Student: The target is the H/ACA RNA-protein complex protein Gar1 from Stygiolobus, possibly just one domain of it.

Target sequence: MTKIRLLETGNFYKISLGNKWLLEGKREIDYSKYNYIGKIIVTESGKRIAKVLDIIGNVNRPFILAEPLTNEKPTGKLFIEIVERKKGGRRK

Starting nanobody: EVQLVESGGGLVQAGGSLRLSCVASGIDVELTFMAWYRQPPGNERDWVATIVDTIIAYADSVKGRFTVSRDNAKNTLYLQMNSLEPEDTATYYCWDLINDIWGQGTLVTVSS

Backbone model:
Amino acid sequence: MTKIRLLETGNFYKISLGNKWLLEGKREIDYSKYNYIGKIIVTESGKRIAKVLDIIGNVNRPFILAEPLTNEKPTGKLFIEIVERKKGGRRK
Amino acid sequence: EVQLVESGGGLVQAGGSLRLSCVASGIDVELTFMAWYRQPPGNERDWVATIVDTIIAYADSVKGRFTVSRDNAKNTLYLQMNSLEPEDTATYYCWDLINDIWGQGTLVTVSS
């Protein structure tokens, strides 16, 4: 059984080296508690727009480095999509 | 197999209210990213509202007038629409992001 949780990021900050996106993180979030690398970034409307490459910066000003999946620059609130399994989902 | 079925559309006067329902099967609405979209006549689908986990979000054009909710026991998503305007006239769809499944839609017509 799959559960979806969204973790809000901060604002889009800038386009970085190699045409990557840099998003502000939330200082209230301890990004070291989970592996966010490879997770998808979605908009409020459910558009999948980027993939997390790394969490960088420091605890007081974290940033999320992301690979864009679309040509459209993000506006509005953005979220890391966290897909969780509530129980053993392997059936093969 | 995932199936979404909208209902509750109809003709309503401006200023009125309607409640739309989206009954889901094959998924658990509590556990997935659910959204309402609408397609005005002759236009593209526009995002209306999202409910996922503890997050609820609305398009600016409906904020304060529309409320999305879900009844997990009935596996049903709702859209309460108040203070309806003629510009709200559209076919309303529910959507499941995980499976990329849409319902058939329910028509809402708001007369002046």
């Amino acid at each position: 059984m799959t559960k979806i949780r969204l973790l809000e990021t901060g604002n889009f900050y800038k386009i970085s080296l190699g045409n990557k996106w840099l998003l502000e993180g939330k200082r209230e979030i301890d990004y070291s508690k989970y592996n966010y690398i490879g997770k998808i970034i979605v908009t409020e409307s459910g558009k999948r727009i980027a993939k997390v490459l790394d969490i960088i910066g420091n605890v007081n000003r974290p940033f999320i480095l992301a690979e864009p999946l679309t040509n459209e620059k993000p506006t509005g609130k953005l979220f890391i999509e966290i897909v969780e399994r509530k129980k053993g989902g392997r059936r093969k | 197999e995932v199936q979404l079925v909208e209902s509750g559309g109809g003709l309503v006067q401006a200023g009125g209210s309607l409640r739309l329902s989206c009954v889901a099967s094959g998924i658990d609405v509590e556990l997935t990213f659910m959204a309402w979209y609408r397609q005005p006549p002759g236009n593209e689908r526009d995002w209306v509202a999202t409910i996922v986990d503890t997050i609820i979000a609305y398009a600016d054009s409906v904020k304060g007038r529309f409320t999305v909710s879900r009844d997990n026991a009935k596996n049903t998503l709702y859209l309460q629409m108040n203070s309806l305007e003629p510009e709200d006239t559209a076919t309303y769809y529910c959507w499941d992001l995980i499976n990329d499944i849409w319902g058939q839609g329910t028509l809402v017509t708001v007369s002046s």

Every structure and binding outcome here is a computed prediction rather than a measurement.

Numbering sequentially along each chain, tell me what mutating the binder's Trp95 to Ser does to affinity.

Tutor: It raises predicted affinity, so this becomes the reference. Trp95, in CDR3, lies against the target's Gly46. Serine makes no lasting contact, and the binder's Leu97 also loosens from Gly46. Those losses don't explain the gain.

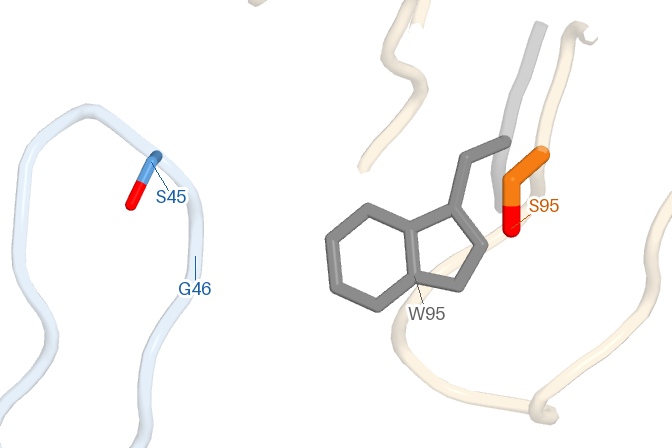
Trp95 to Ser near the target's Ser45 and Gly46, with the old side chain gray, the new one orange and target residues blue. Dashes in these pictures mark polar contacts in a single prediction; the description keeps to bonds found in a majority of the models.

Student: Could Leu31 to Ile, Thr32 to Ile and Asp53 to Asn together boost binding?

Tutor: No, predicted binding falls sharply, with no reliable placement on the target. In the reference, CDR1's Leu31 rests on the target's Met1 and Lys3 and forms a backbone hydrogen bond with Ile4, which Thr32 grazes. Asp53, in CDR2, forms a salt bridge with the target's Lys3. Neutral asparagine cannot keep that bridge, though any of the mutations could be responsible.

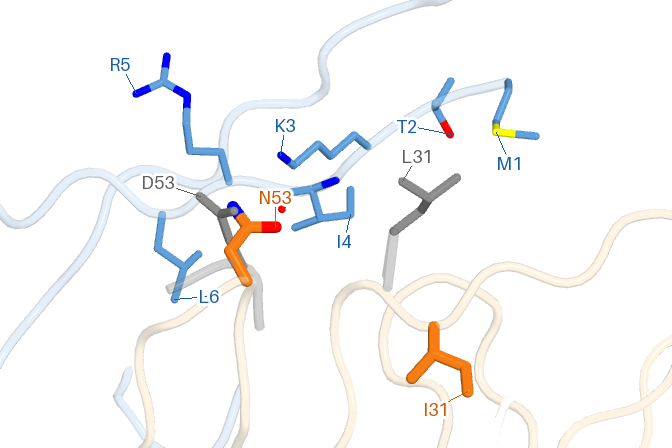
Leu31 to Ile and Asp53 to Asn, laid onto the reference pose near target residues Met1 through Leu6.

Student: Is it correct that the Ala57 to Leu variant outperforms the reference?

Tutor: Correct, it is predicted to bind better and becomes the reference. This CDR2 alanine touches the target's Glu44, while leucine also reaches Phe79, plausibly giving that ring a good hydrophobic partner. Meanwhile the binder's Ile55 leaves Phe79, and its Val52 gains contact with the target's Arg5.

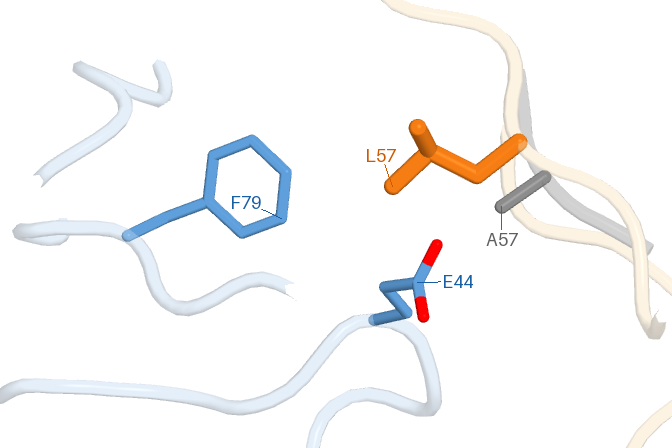
Ala57 to Leu beside the target's Glu44 and Phe79.

Student: Does the nanobody bind better with Val52 to Glu?

Tutor: No, it is predicted to be far worse, with no dependable pose. Val52, in CDR2, nestles against the target's Ile4, Arg5 and Leu6. Despite the arginine, a longer, charged side chain probably fits poorly against this largely hydrophobic stretch of strand.

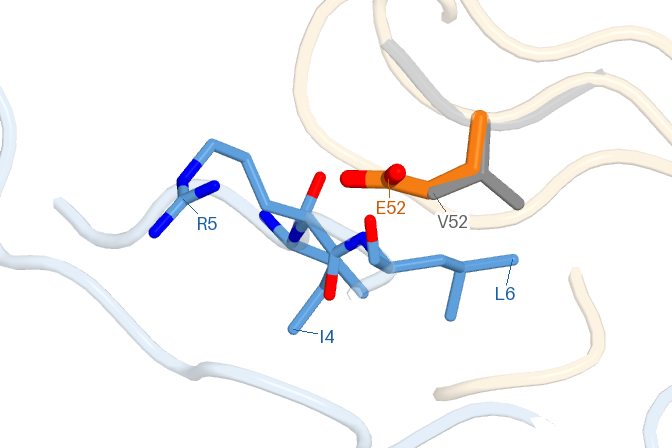
Val52 to Glu, laid onto the reference pose by the target's Ile4, Arg5 and Leu6.

Student: Tell me what Leu97 to Tyr does to affinity.

Tutor: It greatly lowers predicted affinity, leaving the pose uncertain. Leu97, in CDR3, only brushes the target's Ser45 and Gly46, so there is little contact to lose. Perhaps the ring cannot settle among its present neighbors.

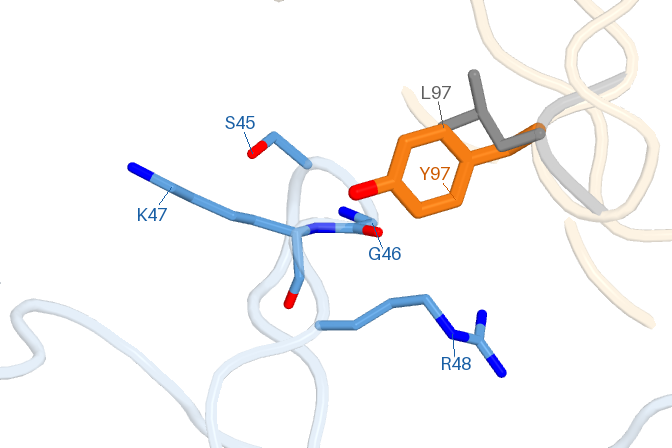
Leu97 to Tyr, laid onto the reference pose near target residues Ser45 through Arg48.

Student: Could Ile55 to Val boost binding?

Tutor: No, predicted binding stays about level, so we keep isoleucine. Both branched hydrophobic residues meet the target's Leu6 from CDR2, suggesting that the extra carbon adds little.

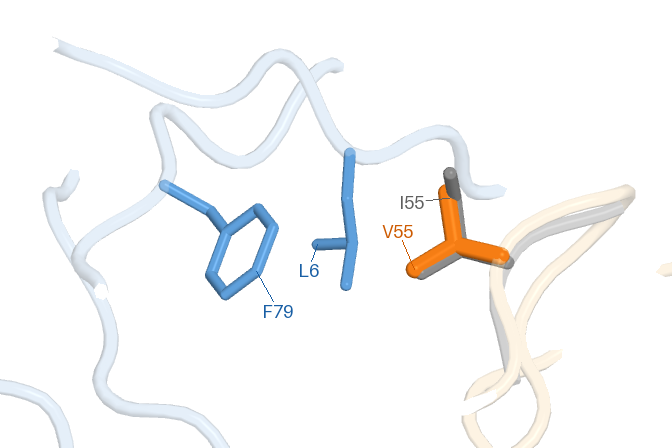
Ile55 to Val beside the target's Leu6 and Phe79.

Student: Would I be correct that Glu30 to Asp beats the reference?

Tutor: No, the predictions put them on par, and glutamate stays. Either acid at this CDR1 position just skims the target's Lys3, so its length seems to matter little.

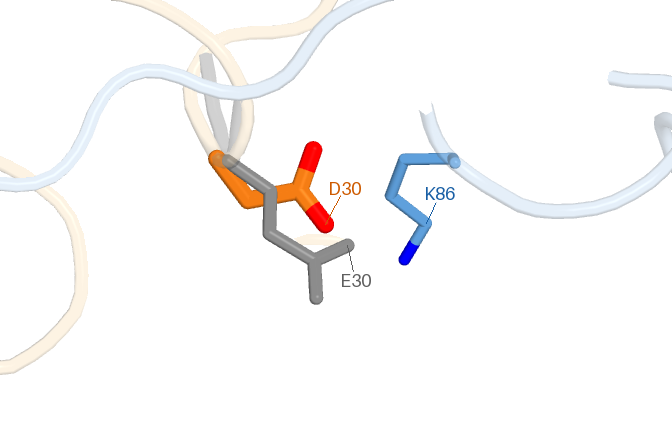
Glu30 to Asp, shown with the target's Lys86.

Student: Is binding better with Leu31 to Met, Phe33 to Ile and Leu97 to Phe?

Tutor: No, it is computed to be much worse, and no clear pose emerges. Phe33, in CDR1, spans the target's Leu6 and Gly46 in the reference. Reshaping it along with residues 31 and 97 may spoil the fit even though all stay hydrophobic, but we can't separate their effects.

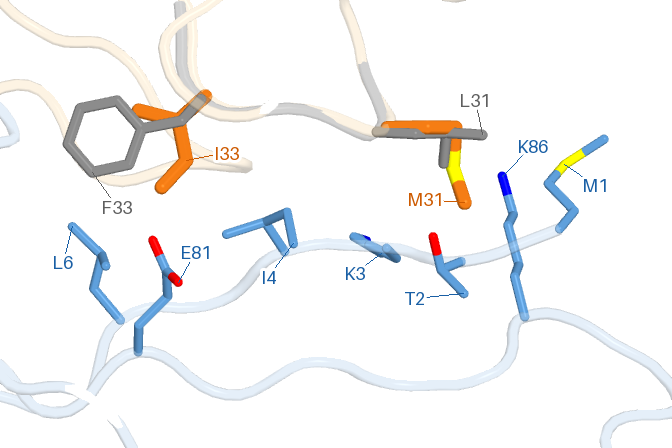
Phe33 to Ile and Leu31 to Met, laid onto the reference pose near the target's Met1, Lys3, Ile4 and Leu6.

Student: Tell me what Val52 to Phe, Asp53 to Thr and Leu97 to Asp do to affinity.

Tutor: They lower predicted affinity steeply, and the binder has no convincing placement. Phenylalanine may crowd the target's Ile4 and Leu6, threonine gives up the charge that pairs with its Lys3, and aspartate brings charge near its Gly46. Any of these could contribute.

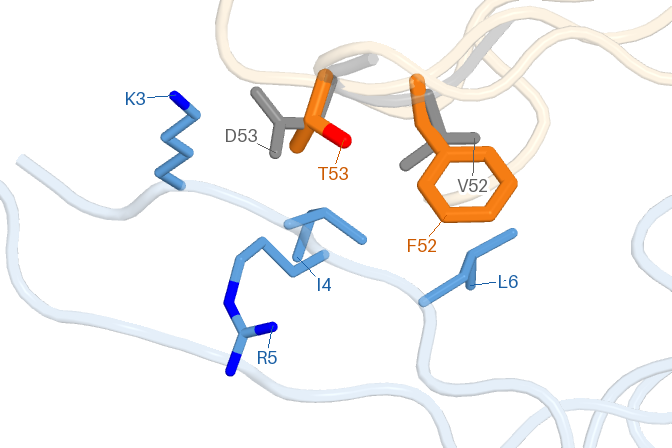
Val52 to Phe and Asp53 to Thr, laid onto the reference pose by target residues Lys3 through Leu6.

Student: Could Phe33 to Tyr, Leu57 to Gly and Leu97 to Ile boost binding?

Tutor: No, they are expected to reduce it greatly, with the pose in doubt. Glycine removes the side chain that reaches the target's Glu44 and Phe79. That is a plausible cost, but the added hydroxyl at 33 and altered branching at 97 may matter too.

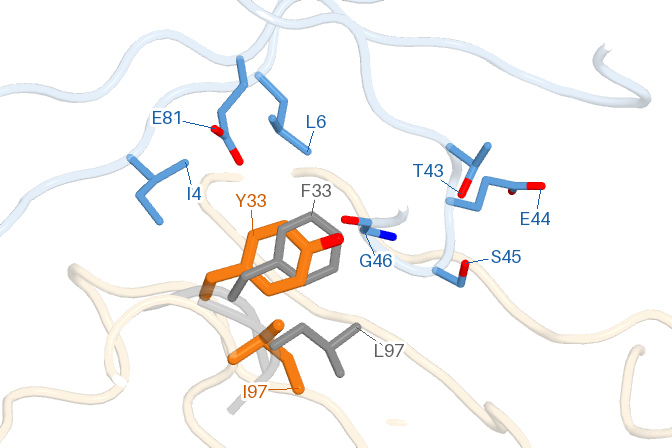
Phe33 to Tyr and Leu97 to Ile near the target's Ile4, Leu6, Ser45 and Gly46.

Student: Is it correct that Asp53 to Glu outperforms the reference?

Tutor: Incorrect, it falls far behind in the predictions and lacks a trustworthy pose. Aspartate lies against the target's Lys3 and Arg5, forming its salt bridge with the lysine. Glutamate keeps the charge but is one carbon longer, so exact reach seems to matter.

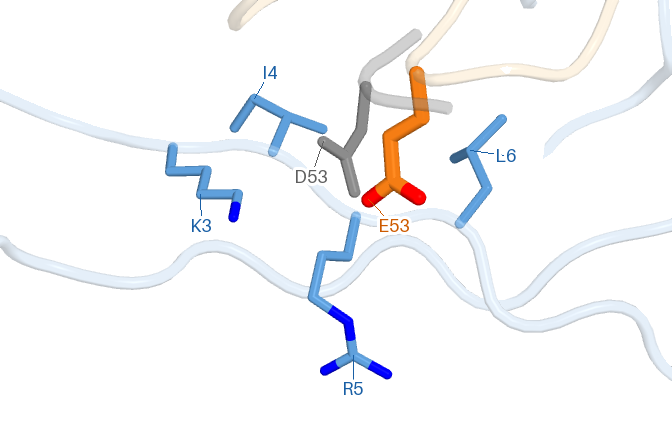
Asp53 to Glu beside target residues Lys3 through Leu6.

Student: Does the nanobody bind better with Phe33 to Asn?

Tutor: No, predicted binding is far worse, and the placement is unresolved. A small polar amide probably cannot replace the hydrophobic cover that phenylalanine gives the target's Leu6 and Gly46.

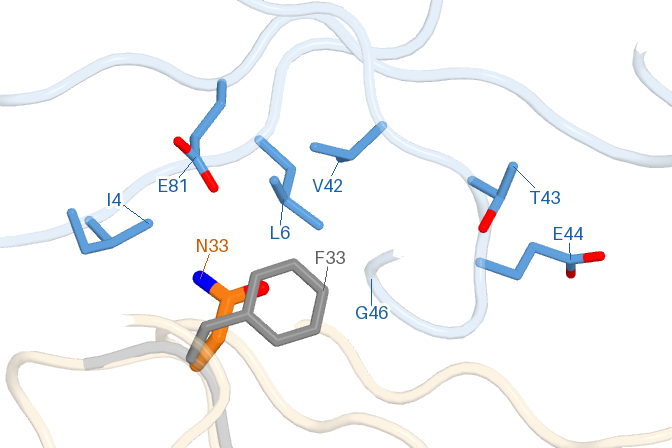
Phe33 to Asn, laid onto the reference pose near the target's Ile4, Leu6 and Gly46.

Student: Tell me what Leu97 to Gln does to affinity.

Tutor: It lowers predicted affinity substantially. Glutamine keeps a faint touch on the target's Ser45 and loses the one on Gly46. So small a change in contact doesn't explain so large a drop.

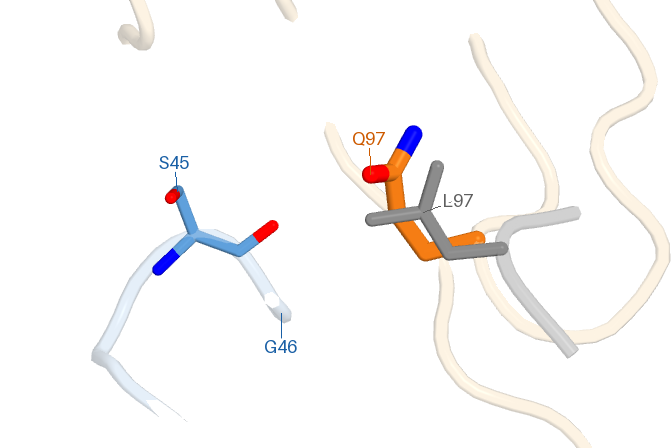
Leu97 to Gln beside the target's Ser45 and Gly46.

Student: Could Phe33 to Val, Leu97 to Tyr and Ile98 to Asp boost binding?

Tutor: No, predicted binding drops heavily, and the binder moves to another site. Val33 meets the target's Lys20 and Leu65, while Tyr97 touches that leucine and hydrogen-bonds to the target's Asp54. CDR3's Ile98 had rested on the target's Ile4, but aspartate forms a salt bridge with Lys20 instead. These new contacts apparently don't compensate for leaving the original site.

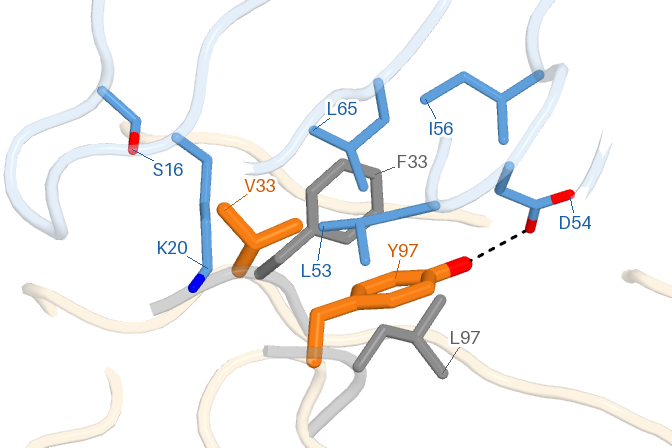
Phe33 to Val and Leu97 to Tyr, with the old binder laid onto the new pose near the target's Lys20, Asp54 and Leu65.

Student: Is it correct that Val52 to Met outperforms the reference?

Tutor: Incorrect, it is predicted to do far worse, with no settled pose. Methionine is hydrophobic, but longer and more flexible than valine. Taken with glutamate, this suggests that the space against the target's Ile4 and Leu6 suits a compact side chain.

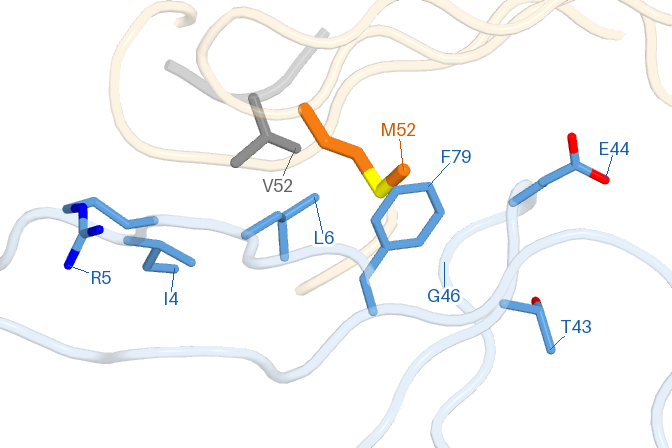
Val52 to Met near the target's Ile4, Arg5 and Leu6.

Student: Is binding better with Thr32 to Val?

Tutor: No, it is computed to be much worse, and the pose is unreliable. Thr32's slight contact with the target's Ile4 doesn't account for that. Valine swaps a hydroxyl for a methyl, so the hydroxyl may help shape CDR1.

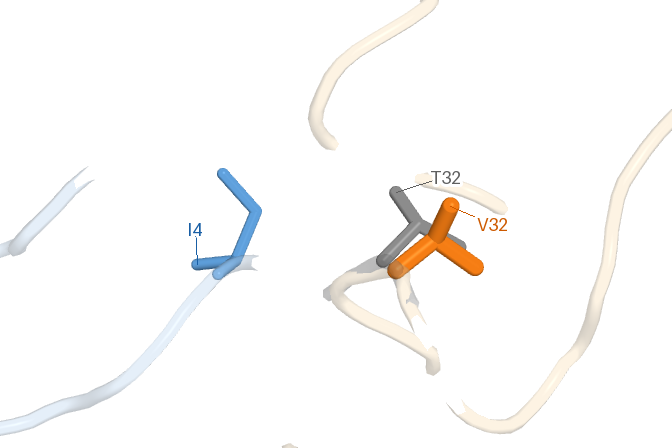
Thr32 to Val, laid onto the reference pose beside the target's Ile4.

Student: Tell me what Phe33 to Leu, Ser95 to Trp and Leu97 to Tyr do to affinity.

Tutor: They raise predicted affinity, making this the reference. Leu33 only lightly touches the target's Ile4, Leu6 and Gly46, and the restored Trp95 again lies on Gly46. Where leucine merely brushed the loop, Tyr97 sits against the target's Val42, Gly46, Arg48 and Glu81, hydrogen-bonding to the last two. The binder's Val52 loses contact with the target's Arg5, and Asp53 fits less closely against Lys3 but keeps its salt bridge.

Tyrosine alone fares badly in the predictions, so its benefit appears to depend on Leu33, Trp95 or both. The smaller residue at 33 may make room for it, but no variant isolates that.

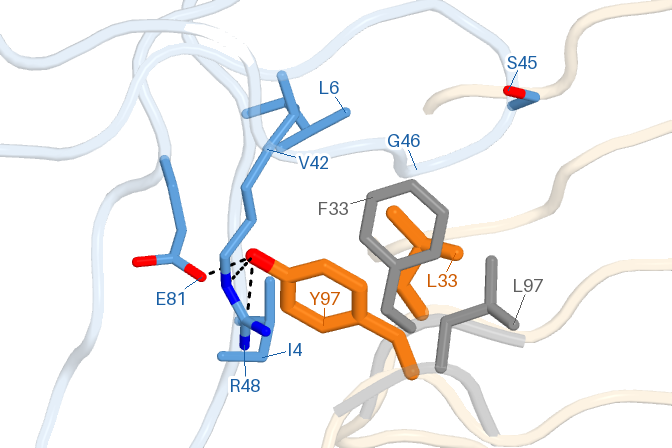
Phe33 to Leu and Leu97 to Tyr near the target's Leu6, Val42, Gly46, Arg48 and Glu81.

Student: Which design is best overall, and what does this target want?

Tutor: That last design has a confidently modelled interface and is predicted to bind far better than the start. Its net mutations are Phe33 to Leu, Ala57 to Leu and Leu97 to Tyr.

Final sequence: EVQLVESGGGLVQAGGSLRLSCVASGIDVELTLMAWYRQPPGNERDWVATIVDTIILYADSVKGRFTVSRDNAKNTLYLQMNSLEPEDTATYYCWDYINDIWGQGTLVTVSS

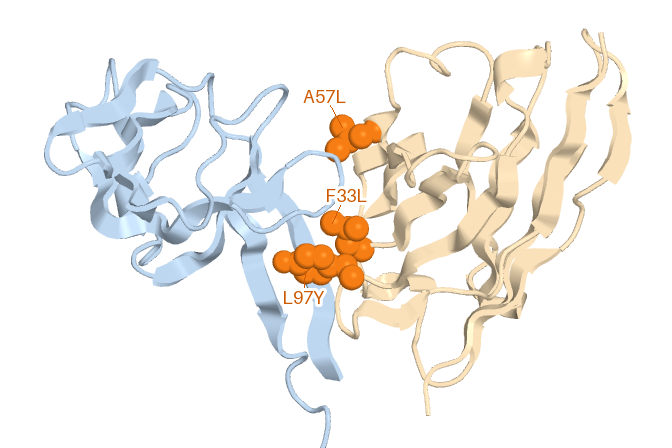
The whole final complex, with the target pale blue, the binder pale orange and side chains that differ from the start as orange spheres.

Tutor: The predictions favor hydrophobic cover along the target's first strand, supplied by the binder's Leu31, a compact Val52, isoleucine or valine at 55, and Ile98. Leu31 adds its backbone hydrogen bond, and the short acid Asp53 pairs with the target's Lys3. Leucine at 57 is favored over alanine and reaches the target's Phe79.

At the target's loop from Glu44 to Gly46, the binder's Tyr37 and Thr50 hydrogen-bond to the backbone while Trp47 and Trp95 lie against it, though of these only position 95 is varied here. Tyrosine at 97 offers both a ring and hydrogen bonds to the target's Arg48 and Glu81, but is favored only alongside Leu33 and Trp95.

The predictions argue against longer or charged residues at 52, glutamate at 53, valine at 32, asparagine at 33 and glutamine at 97. They favor choosing positions 33, 95 and 97 together.